# Fitting a minibinder to Vibrio type II secretion system protein I

How does a binder grip an extended, mostly helical surface where oily side chains alternate with polar and charged ones? It must cover the hydrocarbon without stranding groups that need water or a hydrogen bond. Here an 80-residue, two-helix minibinder faces that problem on type II secretion system protein I from Vibrio.

Target sequence, possibly one domain of the protein: MFATAAISVIRSVSQHINTVSYLEEKMFAAMVVDNQMANVMLDTGALKAKNGTEELAGRTWYWKVTPVATTQPLLKAFDVSVATAKNASPVVTVRSYVAQ

Starting binder: NRRRRRIIRRKRRRRERIVRAIQRELRRIYKKYLEEFEKLLKVLEELLKEPEDPAARRLIKRAIKLLKKTIEKLRKELAA

The two are predicted to dock like this:
């Protein structure tokens, strides 16, 4: 009885920690995306593929800006993606648009 | 462009304060979990010293195994 209840509580807390860790990672990665998106919007030059790192929350985040072709010749799109390791699959990707 | 750069720097500073506040609150919560789970581990280890049927012993051992994993996860979160 006691051991069964303890197992249930431990599992619940462990799953809660996993969920919070996942949400925290998404939130910080989204902040990095937002920072880099602002940098792209401030850049007066041509939209080019680029990448780099940003330090946030005591961690290194790997960002990438990727131009995206559109069907509208006067409208440029780009993806900003963020990963937790170099060349890893992104945790967050956000697309945005700029007029030419 | 000086105005836009200033706004972005202010926004980044505010964001950094929010990050630190979140980390501080999570550390506080995880420290409390760690304290309570270390106490629970001691209780479960003492229960193994008592005579129990095999099914009860298996459940206690499973609880100890899961608890040790969760304690390690908490320690990792607190070290980051």
């Amino acid at each position: 009885m006691f051991a069964t209840a303890a197992i249930s509580v431990i599992r619940s807390v462990s799953q809660h920690i996993n969920t919070v860790s996942y949400l925290e990672e998404k939130m910080f990665a989204a902040m990095v995306v937002d920072n880099q998106m602002a940098n792209v919007m401030l850049d007066t030059g041509a939209l080019k593929a680029k990448n780099g790192t940003e330090e946030l929350a005591g961690r290194t985040w790997y960002w990438k800006v990727t131009p995206v072709a559109t069907t509208q010749p006067l409208l440029k799109a780009f993806d900003v993606s963020v990963a937790t390791a170099k060349n890893a699959s992104p945790v967050v990707t956000v697309r945005s648009y700029v007029a030419q | 462009n000086r105005r836009r750069r200033r706004i972005i720097r202010r926004k980044r500073r505010r964001r950094e304060r929010i990050v630190r506040a979140i980390q501080r609150e999570l550390r506080r919560i995880y420290k409390k979990y760690l304290e309570e789970f270390e106490k629970l581990l001691k209780v479960l280890e003492e229960l193994l010293k008592e005579p129990e049927d095999p099914a009860a012993r298996r459940l206690i051992k499973r609880a100890i195994k899961l608890l040790k994993k969760t304690i390690e996860k908490l320690r990792k979160e607190l070290a980051a």

All structures and outcomes here are computed predictions, and none comes from an assay. Each step makes two mutations in the incumbent, the best binder so far, and they carry forward only if the variant beats it.

## Step 1

Q: If built, would a p.Gln23Glu, p.Leu47Tyr variant beat the starting binder?

A: Probably not; it is predicted to fall short. In the incumbent, Gln23 touches target Phe28 and hydrogen-bonds to the Ala57 backbone, while Leu47 meets target Phe2. Glutamate cannot donate a hydrogen bond as glutamine can, but the variant's placement is too uncertain to establish a cause.

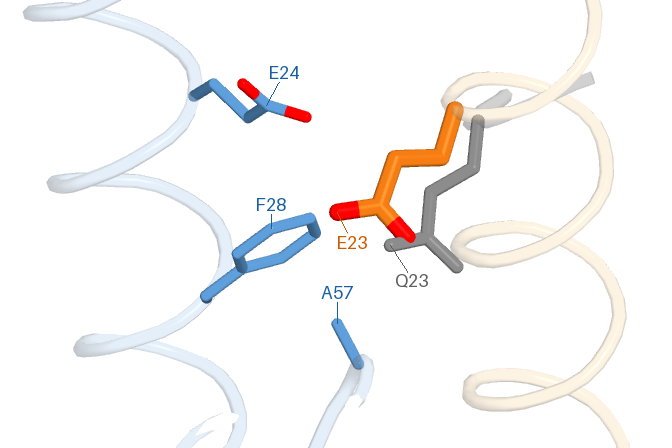
Binder p.Gln23Glu near target Glu24, Phe28 and Ala57, with the old side chain gray, the new one orange and target residues blue. Each close-up shows one of several predicted models, with close polar atoms joined by dashes; some don't hold up in repeat predictions, and the text doesn't count them.

## Step 2

Q: Following p.Arg62Ser and p.Leu74Met, how does the binder compare?

A: Its predicted binding is weaker. In the second helix, Ser62 removes a positive charge near target Arg11 but nearly loses arginine's contact with target Ile7. Met74 keeps leucine's contact with target Ile17. Lost packing may outweigh the relieved repulsion.

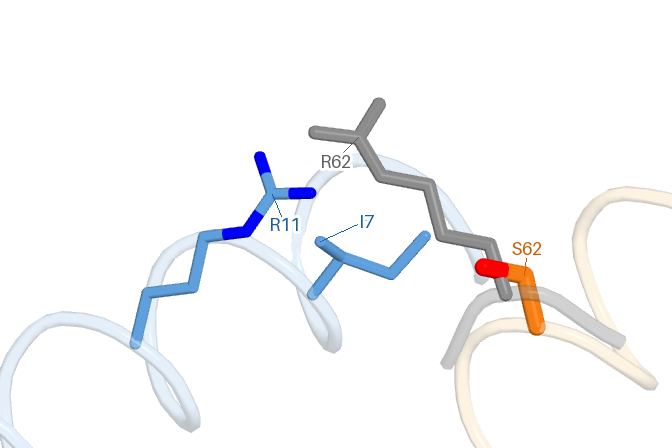
Binder p.Arg62Ser near target Ile7 and Arg11.

## Step 3

Q: Would p.Arg15Leu with p.Leu66Met outcompete the incumbent?

A: Plausibly not; the predictions are evenly matched. Leu15 gives up arginine's salt bridge to target Asp34 and hydrogen bond to the Met31 backbone. Met66 covers target Ile7, Ile10 and Arg11, as leucine does. Arginine's bonds may add little, unless methionine compensates.

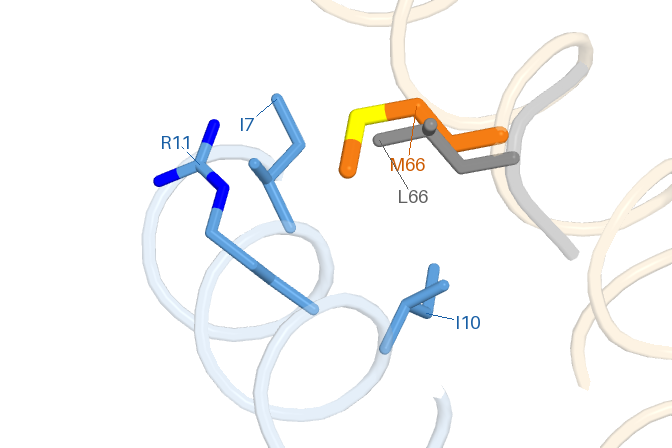
Binder p.Leu66Met near target Ile7, Ile10 and Arg11.

## Step 4

Q: What is the likely effect of p.Phe37Tyr and p.Lys73Arg?

A: A large predicted loss. In the incumbent, Phe37 rests on target Val13, and Lys73 hydrogen-bonds to target Ser14 and Asn18. An added hydroxyl or bulkier charged tip could disturb that fit, but the variant has no reliable modelled position to inspect.

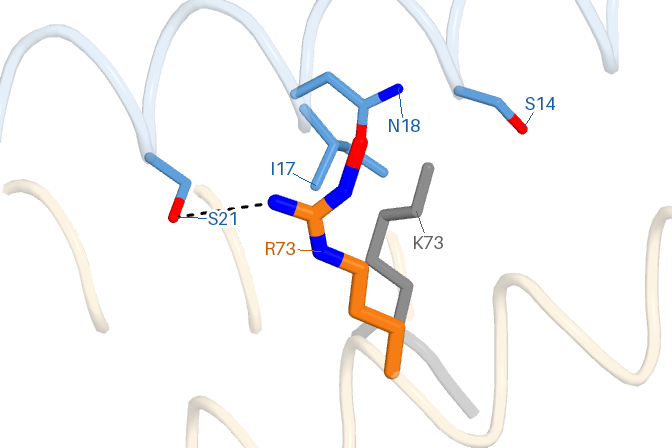
Binder p.Lys73Arg near target Ser14, Ile17, Asn18 and Ser21.

## Step 5

Q: Would a binder made with p.Arg15Gln and p.Val19Ile surpass the incumbent?

A: Most likely, and by a wide predicted margin. Gln15 keeps the hydrogen bond to target Met31's backbone and trades the Asp34 salt bridge for a hydrogen bond to Asn35. Ile19 retains valine's contacts with target Phe28, Met31 and Ala57, and its extra carbon brings Leu56 within reach. Binder Arg4 also gains a hydrogen bond to target Leu42's backbone. A well-matched amide and a fuller hydrophobic patch may both help, and both mutations carry forward.

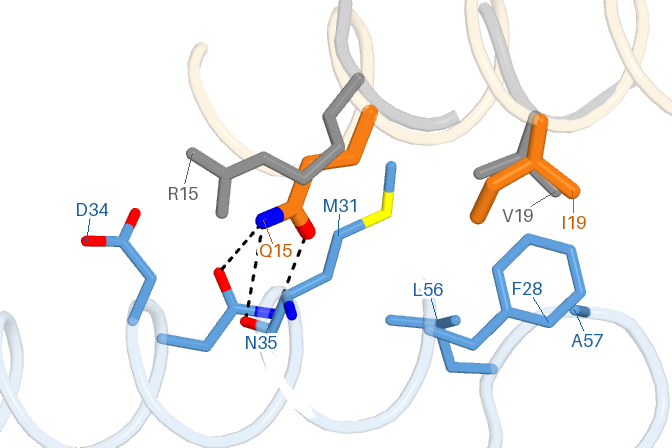
Binder p.Val19Ile and p.Arg15Gln near target Phe28, Met31, Asp34, Asn35, Leu56 and Ala57.

## Step 6

Q: Where do p.Arg4Lys and p.Ile7Thr leave the binder?

A: Its expected binding is comparable. Lys4 still touches target Leu42 but loses the backbone hydrogen bond, and Thr7 drops isoleucine's contact with that residue. This end of the first helix seems forgiving.

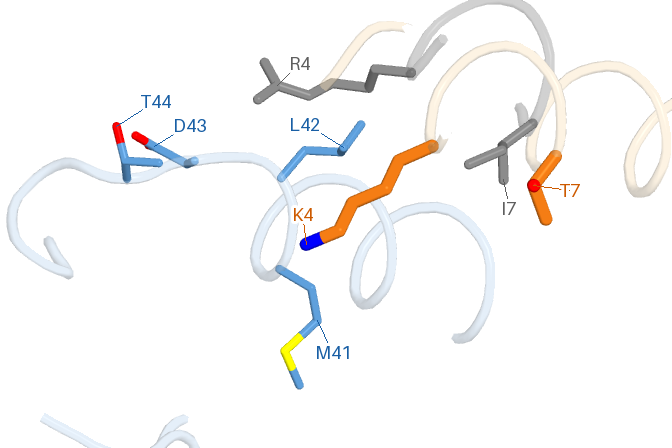
Binder p.Arg4Lys and p.Ile7Thr near target Met41, Leu42, Asp43 and Thr44.

## Step 7

Q: Would p.Tyr33Thr with p.Thr70Ser win a contest for the target?

A: No, it is predicted to lose. Thr33 touches target Ile17 in place of tyrosine's Val13. Ser70 hydrogen-bonds to target Ser14, while binder Lys73 loses its own bond there. Both side chains shrink, probably leaving the target helix less well covered.

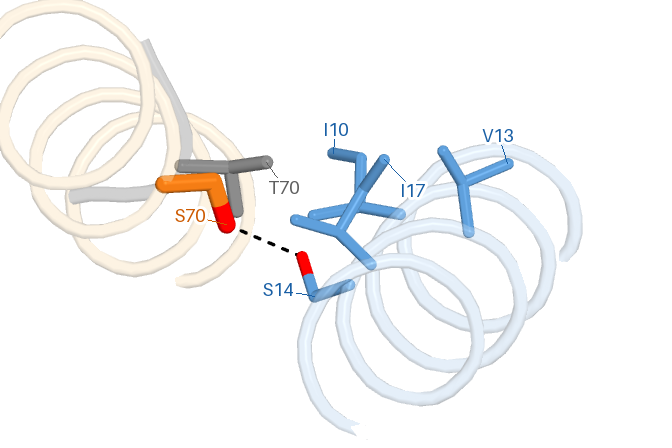
Binder p.Thr70Ser near target Ile10, Val13, Ser14 and Ile17.

## Step 8

Q: What should p.Leu47Phe and p.Leu67Val do?

A: No real change is predicted. Phe47 still meets target Phe2, and Val67 still meets target Ile10. Both stay hydrophobic, which may matter more here than exact size.

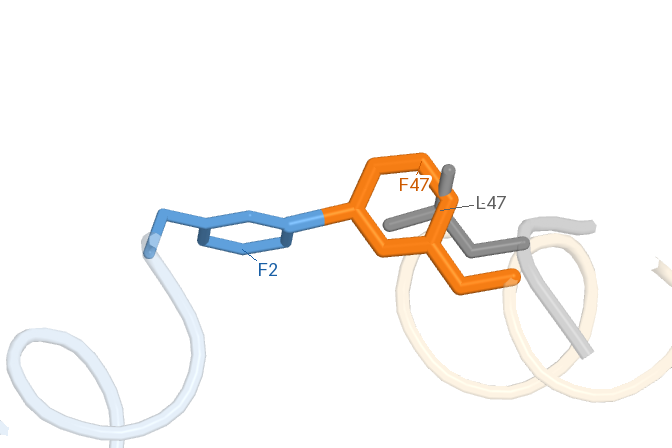
Binder p.Leu47Phe near target Phe2.

## Step 9

Q: If built, would a p.Lys11Met, p.Gln15Arg variant beat the incumbent?

A: Probably not; it is predicted to fall far short. Met11 abandons lysine's contacts with target Asp34, Asn35 and Ala38. Arg15 takes over the Asp34 salt bridge and bonds to Asn35, but lacks glutamine's bond to the Met31 backbone. Undoing part of step 5 may be costly, though Met11 could share the blame.

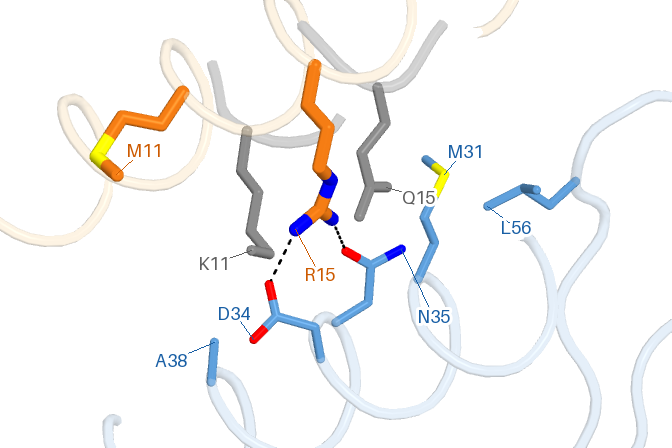
Binder p.Gln15Arg and p.Lys11Met near target Met31, Asp34, Asn35 and Ala38.

## Step 10

Q: Following p.Gln15Thr and p.Leu40Met, how does the binder compare?

A: Its modelled binding is much weaker. Thr15 touches target Met31 but makes neither of glutamine's hydrogen bonds, presumably being too short. Met40 keeps leucine's contact with target Ile10 and loses Phe2, so either mutation could be responsible.

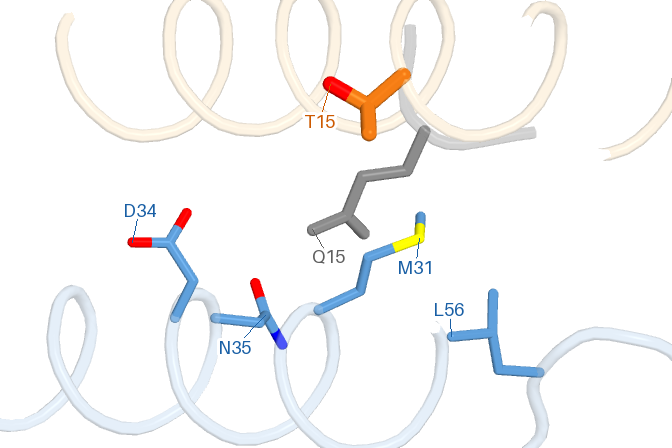
Binder p.Gln15Thr near target Met31, Asp34 and Asn35.

## Step 11

Q: Would p.Ile7Phe with p.Thr70Phe outcompete the incumbent?

A: No, it is expected to lose. Phe7 stays on target Leu42, and Phe70 adds target Ile10 to threonine's Ser14 contact. However, binder Phe37 loses target Ile10, and binder Lys73 its bond to Ser14. The ring at position 70 may crowd its neighbours.

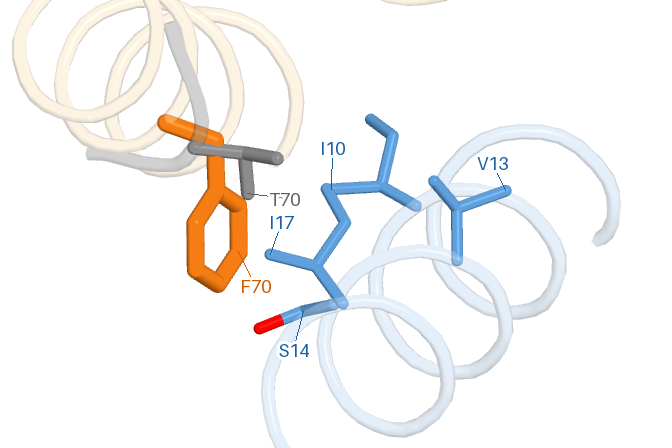
Binder p.Thr70Phe near target Ile10, Val13, Ser14 and Ile17.

## Step 12

Q: What is the likely effect of p.Ile18Met and p.Val43Tyr?

A: Essentially none is predicted. Met18 and Tyr43 turn glancing contacts with target Met31 and Phe2, respectively, into fuller ones. Binder Leu47 loses Phe2, however, so packing may simply be redistributed.

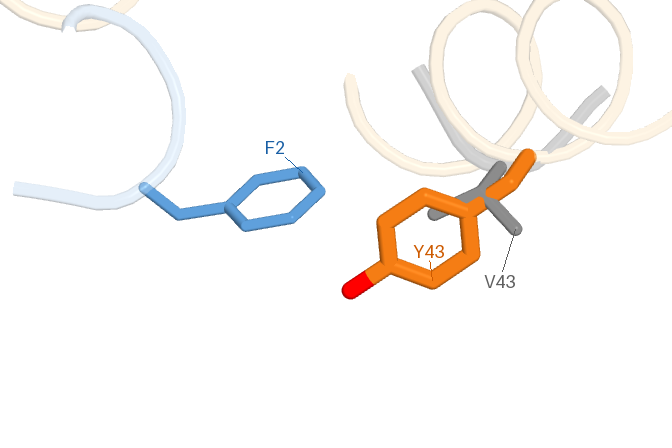
Binder p.Val43Tyr near target Phe2.

## Step 13

Q: Would a binder made with p.Arg4His and p.Lys11Val surpass the incumbent?

A: Probably not; weaker binding is predicted. His4 touches target Leu42 without arginine's hydrogen bond, and Val11 forfeits lysine's contacts, including the salt bridge to target Asp34. Step 6 tolerates losing that hydrogen bond, so suspicion leans toward Val11, which is also a poorer helix former than lysine.

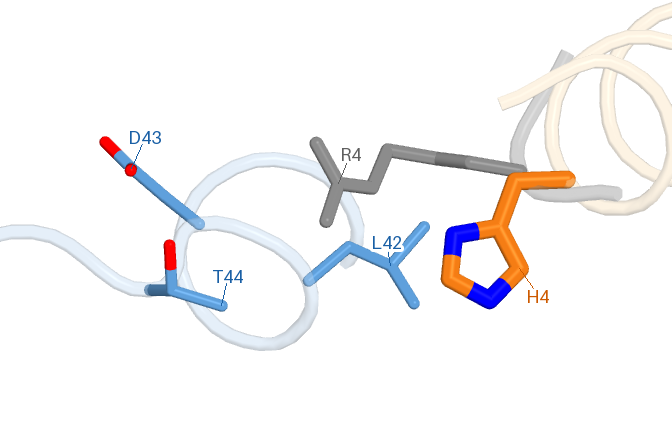
Binder p.Arg4His near target Leu42, Asp43 and Thr44.

## Step 14

Q: Where do p.Arg4Gly and p.Leu59Trp leave the binder?

A: Its computed binding is about the same. Gly4 only grazes target Leu42, while Trp59 adds target Ile7 to leucine's Thr4 contact. Arginine again looks dispensable, although tryptophan could mask a cost.

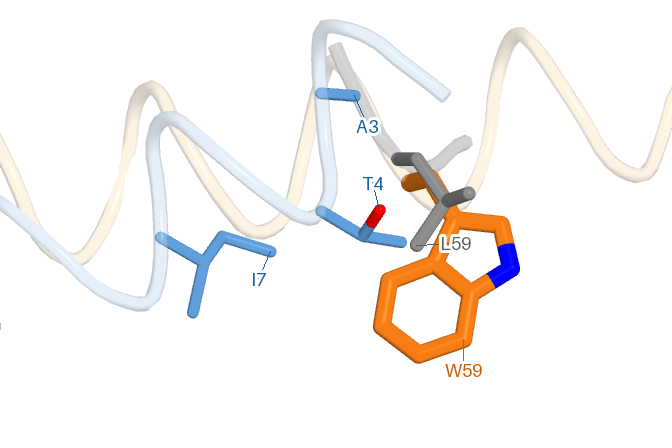
Binder p.Leu59Trp near target Ala3, Thr4 and Ile7.

## Step 15

Q: Would p.Lys11Ala with p.Glu77Arg win a contest for the target?

A: Plausibly not; a tie is predicted. Ala11 loses the salt bridge to target Asp34. Arg77 removes a negative charge near target Glu24 and hydrogen-bonds to Ser21. The effects may cancel, or the salt bridge may matter little; it alone cannot explain steps 9 and 13.

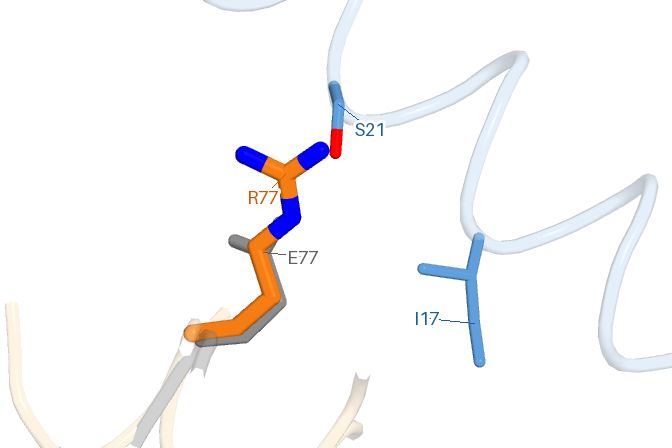
Binder p.Glu77Arg near target Ile17 and Ser21.

## Step 16

Q: What should p.Leu26Val and p.Thr70Val do?

A: A gain in binding is predicted. Val26 keeps leucine's contact with target Val20 and adds Glu24. Val70 swaps threonine's hydroxyl for a methyl and lightly brushes target Ile10, Ser14 and Ile17. Binder Ile18 gains packing on target Met31, and binder Ile22 on Phe28. Compact nonpolar side chains may seat the helices better, though the contacts do not settle the cause. Binder Lys73 loses its bond to Ser14 here too, so that bond seems unnecessary. Both mutations join the incumbent.

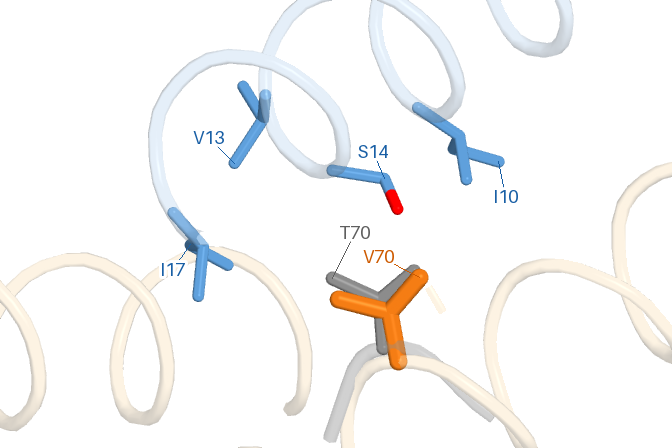
Binder p.Thr70Val near target Ile10, Val13, Ser14 and Ile17.

## Step 17

Q: If built, would a p.Tyr33His, p.Leu67Lys variant beat the incumbent?

A: Probably not; a large drop is predicted. His33 preserves tyrosine's contacts with target Val13 and Ile17 and its hydrogen bond to His16, but packs less on His16. Lys67 replaces leucine against target Ile10. Bringing a charge to that oily surface is a plausible cost, as is the smaller ring.

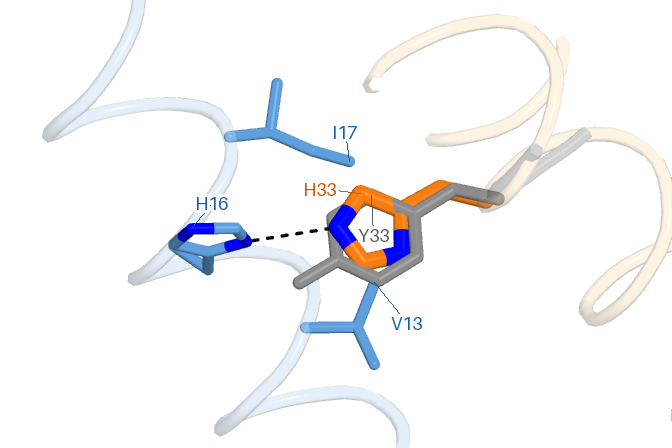
Binder p.Tyr33His near target Val13, His16 and Ile17.

## Step 18

Q: Following p.Phe37Met and p.Leu66Tyr, how does the binder compare?

A: It is predicted to bind comparably. Met37 keeps target Val13 but loses Ile10, while Tyr66 shifts from target Ile7 to Ile10 and Arg11. One side chain may cover what the other vacates.

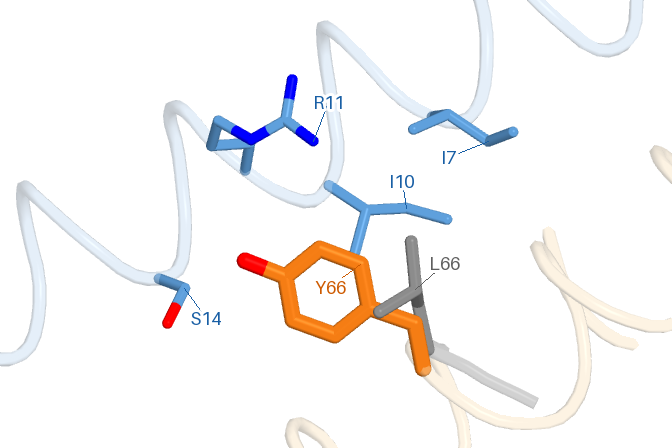
Binder p.Leu66Tyr near target Ile7, Ile10, Arg11 and Ser14.

## Step 19

Q: Would p.Ile19Met with p.Tyr33Leu outcompete the incumbent?

A: No, it is predicted to lose heavily. Met19 keeps target Phe28 and Met31 but leaves Leu56 and Ala57 for Met27. Leu33 scarcely reaches target Val13 and loses tyrosine's hold on His16 and Ile17. Both remain hydrophobic, which suggests that shape or the lost hydrogen bond matters.

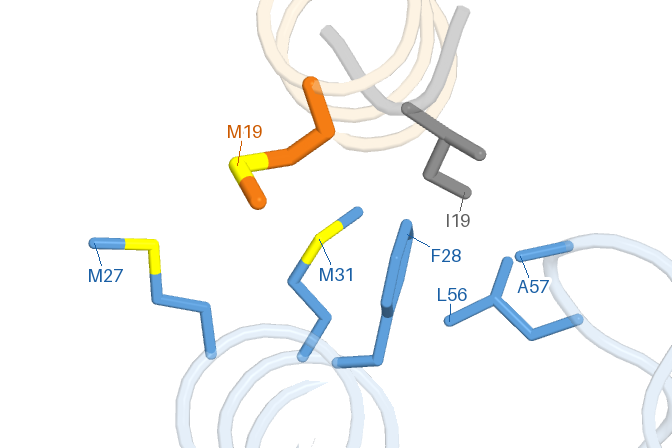
Binder p.Ile19Met near target Met27, Phe28, Met31, Leu56 and Ala57.

## The resulting binder

The best design comes from step 16 and carries p.Arg15Gln, p.Val19Ile, p.Leu26Val and p.Thr70Val. Its modelled interface is confident, and it is predicted to bind far better than the starting binder.

Final binder: NRRRRRIIRRKRRRQERIIRAIQREVRRIYKKYLEEFEKLLKVLEELLKEPEDPAARRLIKRAIKLLKKVIEKLRKELAA

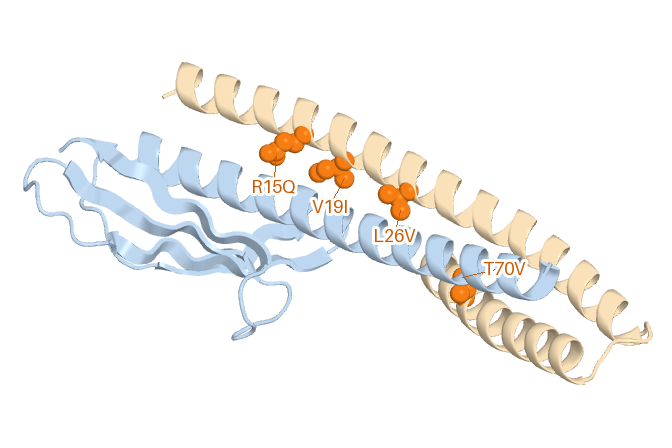
The final complex, with the target pale blue, the binder pale orange and the side chains that differ from the start as orange spheres.

## What this target wants

Because mutations come in pairs, each single-position preference is an inference. On the binder's first helix, the predictions favor glutamine at 15, whose amide reaches target Asn35, and branched isoleucine at 19, spanning target Phe28, Met31, Leu56 and Ala57. They favor keeping Tyr33, whose ring covers target Val13 and Ile17 while it hydrogen-bonds to His16; every variant replacing it fares worse. Compact valines are favored together at binder positions 26 and 70, facing the same target helix.

Binder positions 37, 47, 66 and 67 cover target Phe2, Ile7, Ile10 and Val13 and accept some exchange of largely nonpolar side chains. Binder position 4 is fairly permissive.

The predictions argue against threonine or a return to arginine at binder position 15, methionine at 19, serine or phenylalanine at 70, and a charge at 67 against target Ile10. Overall, they favor well-fitted hydrophobic packing and a few well-placed hydrogen bonds over simply adding bulk.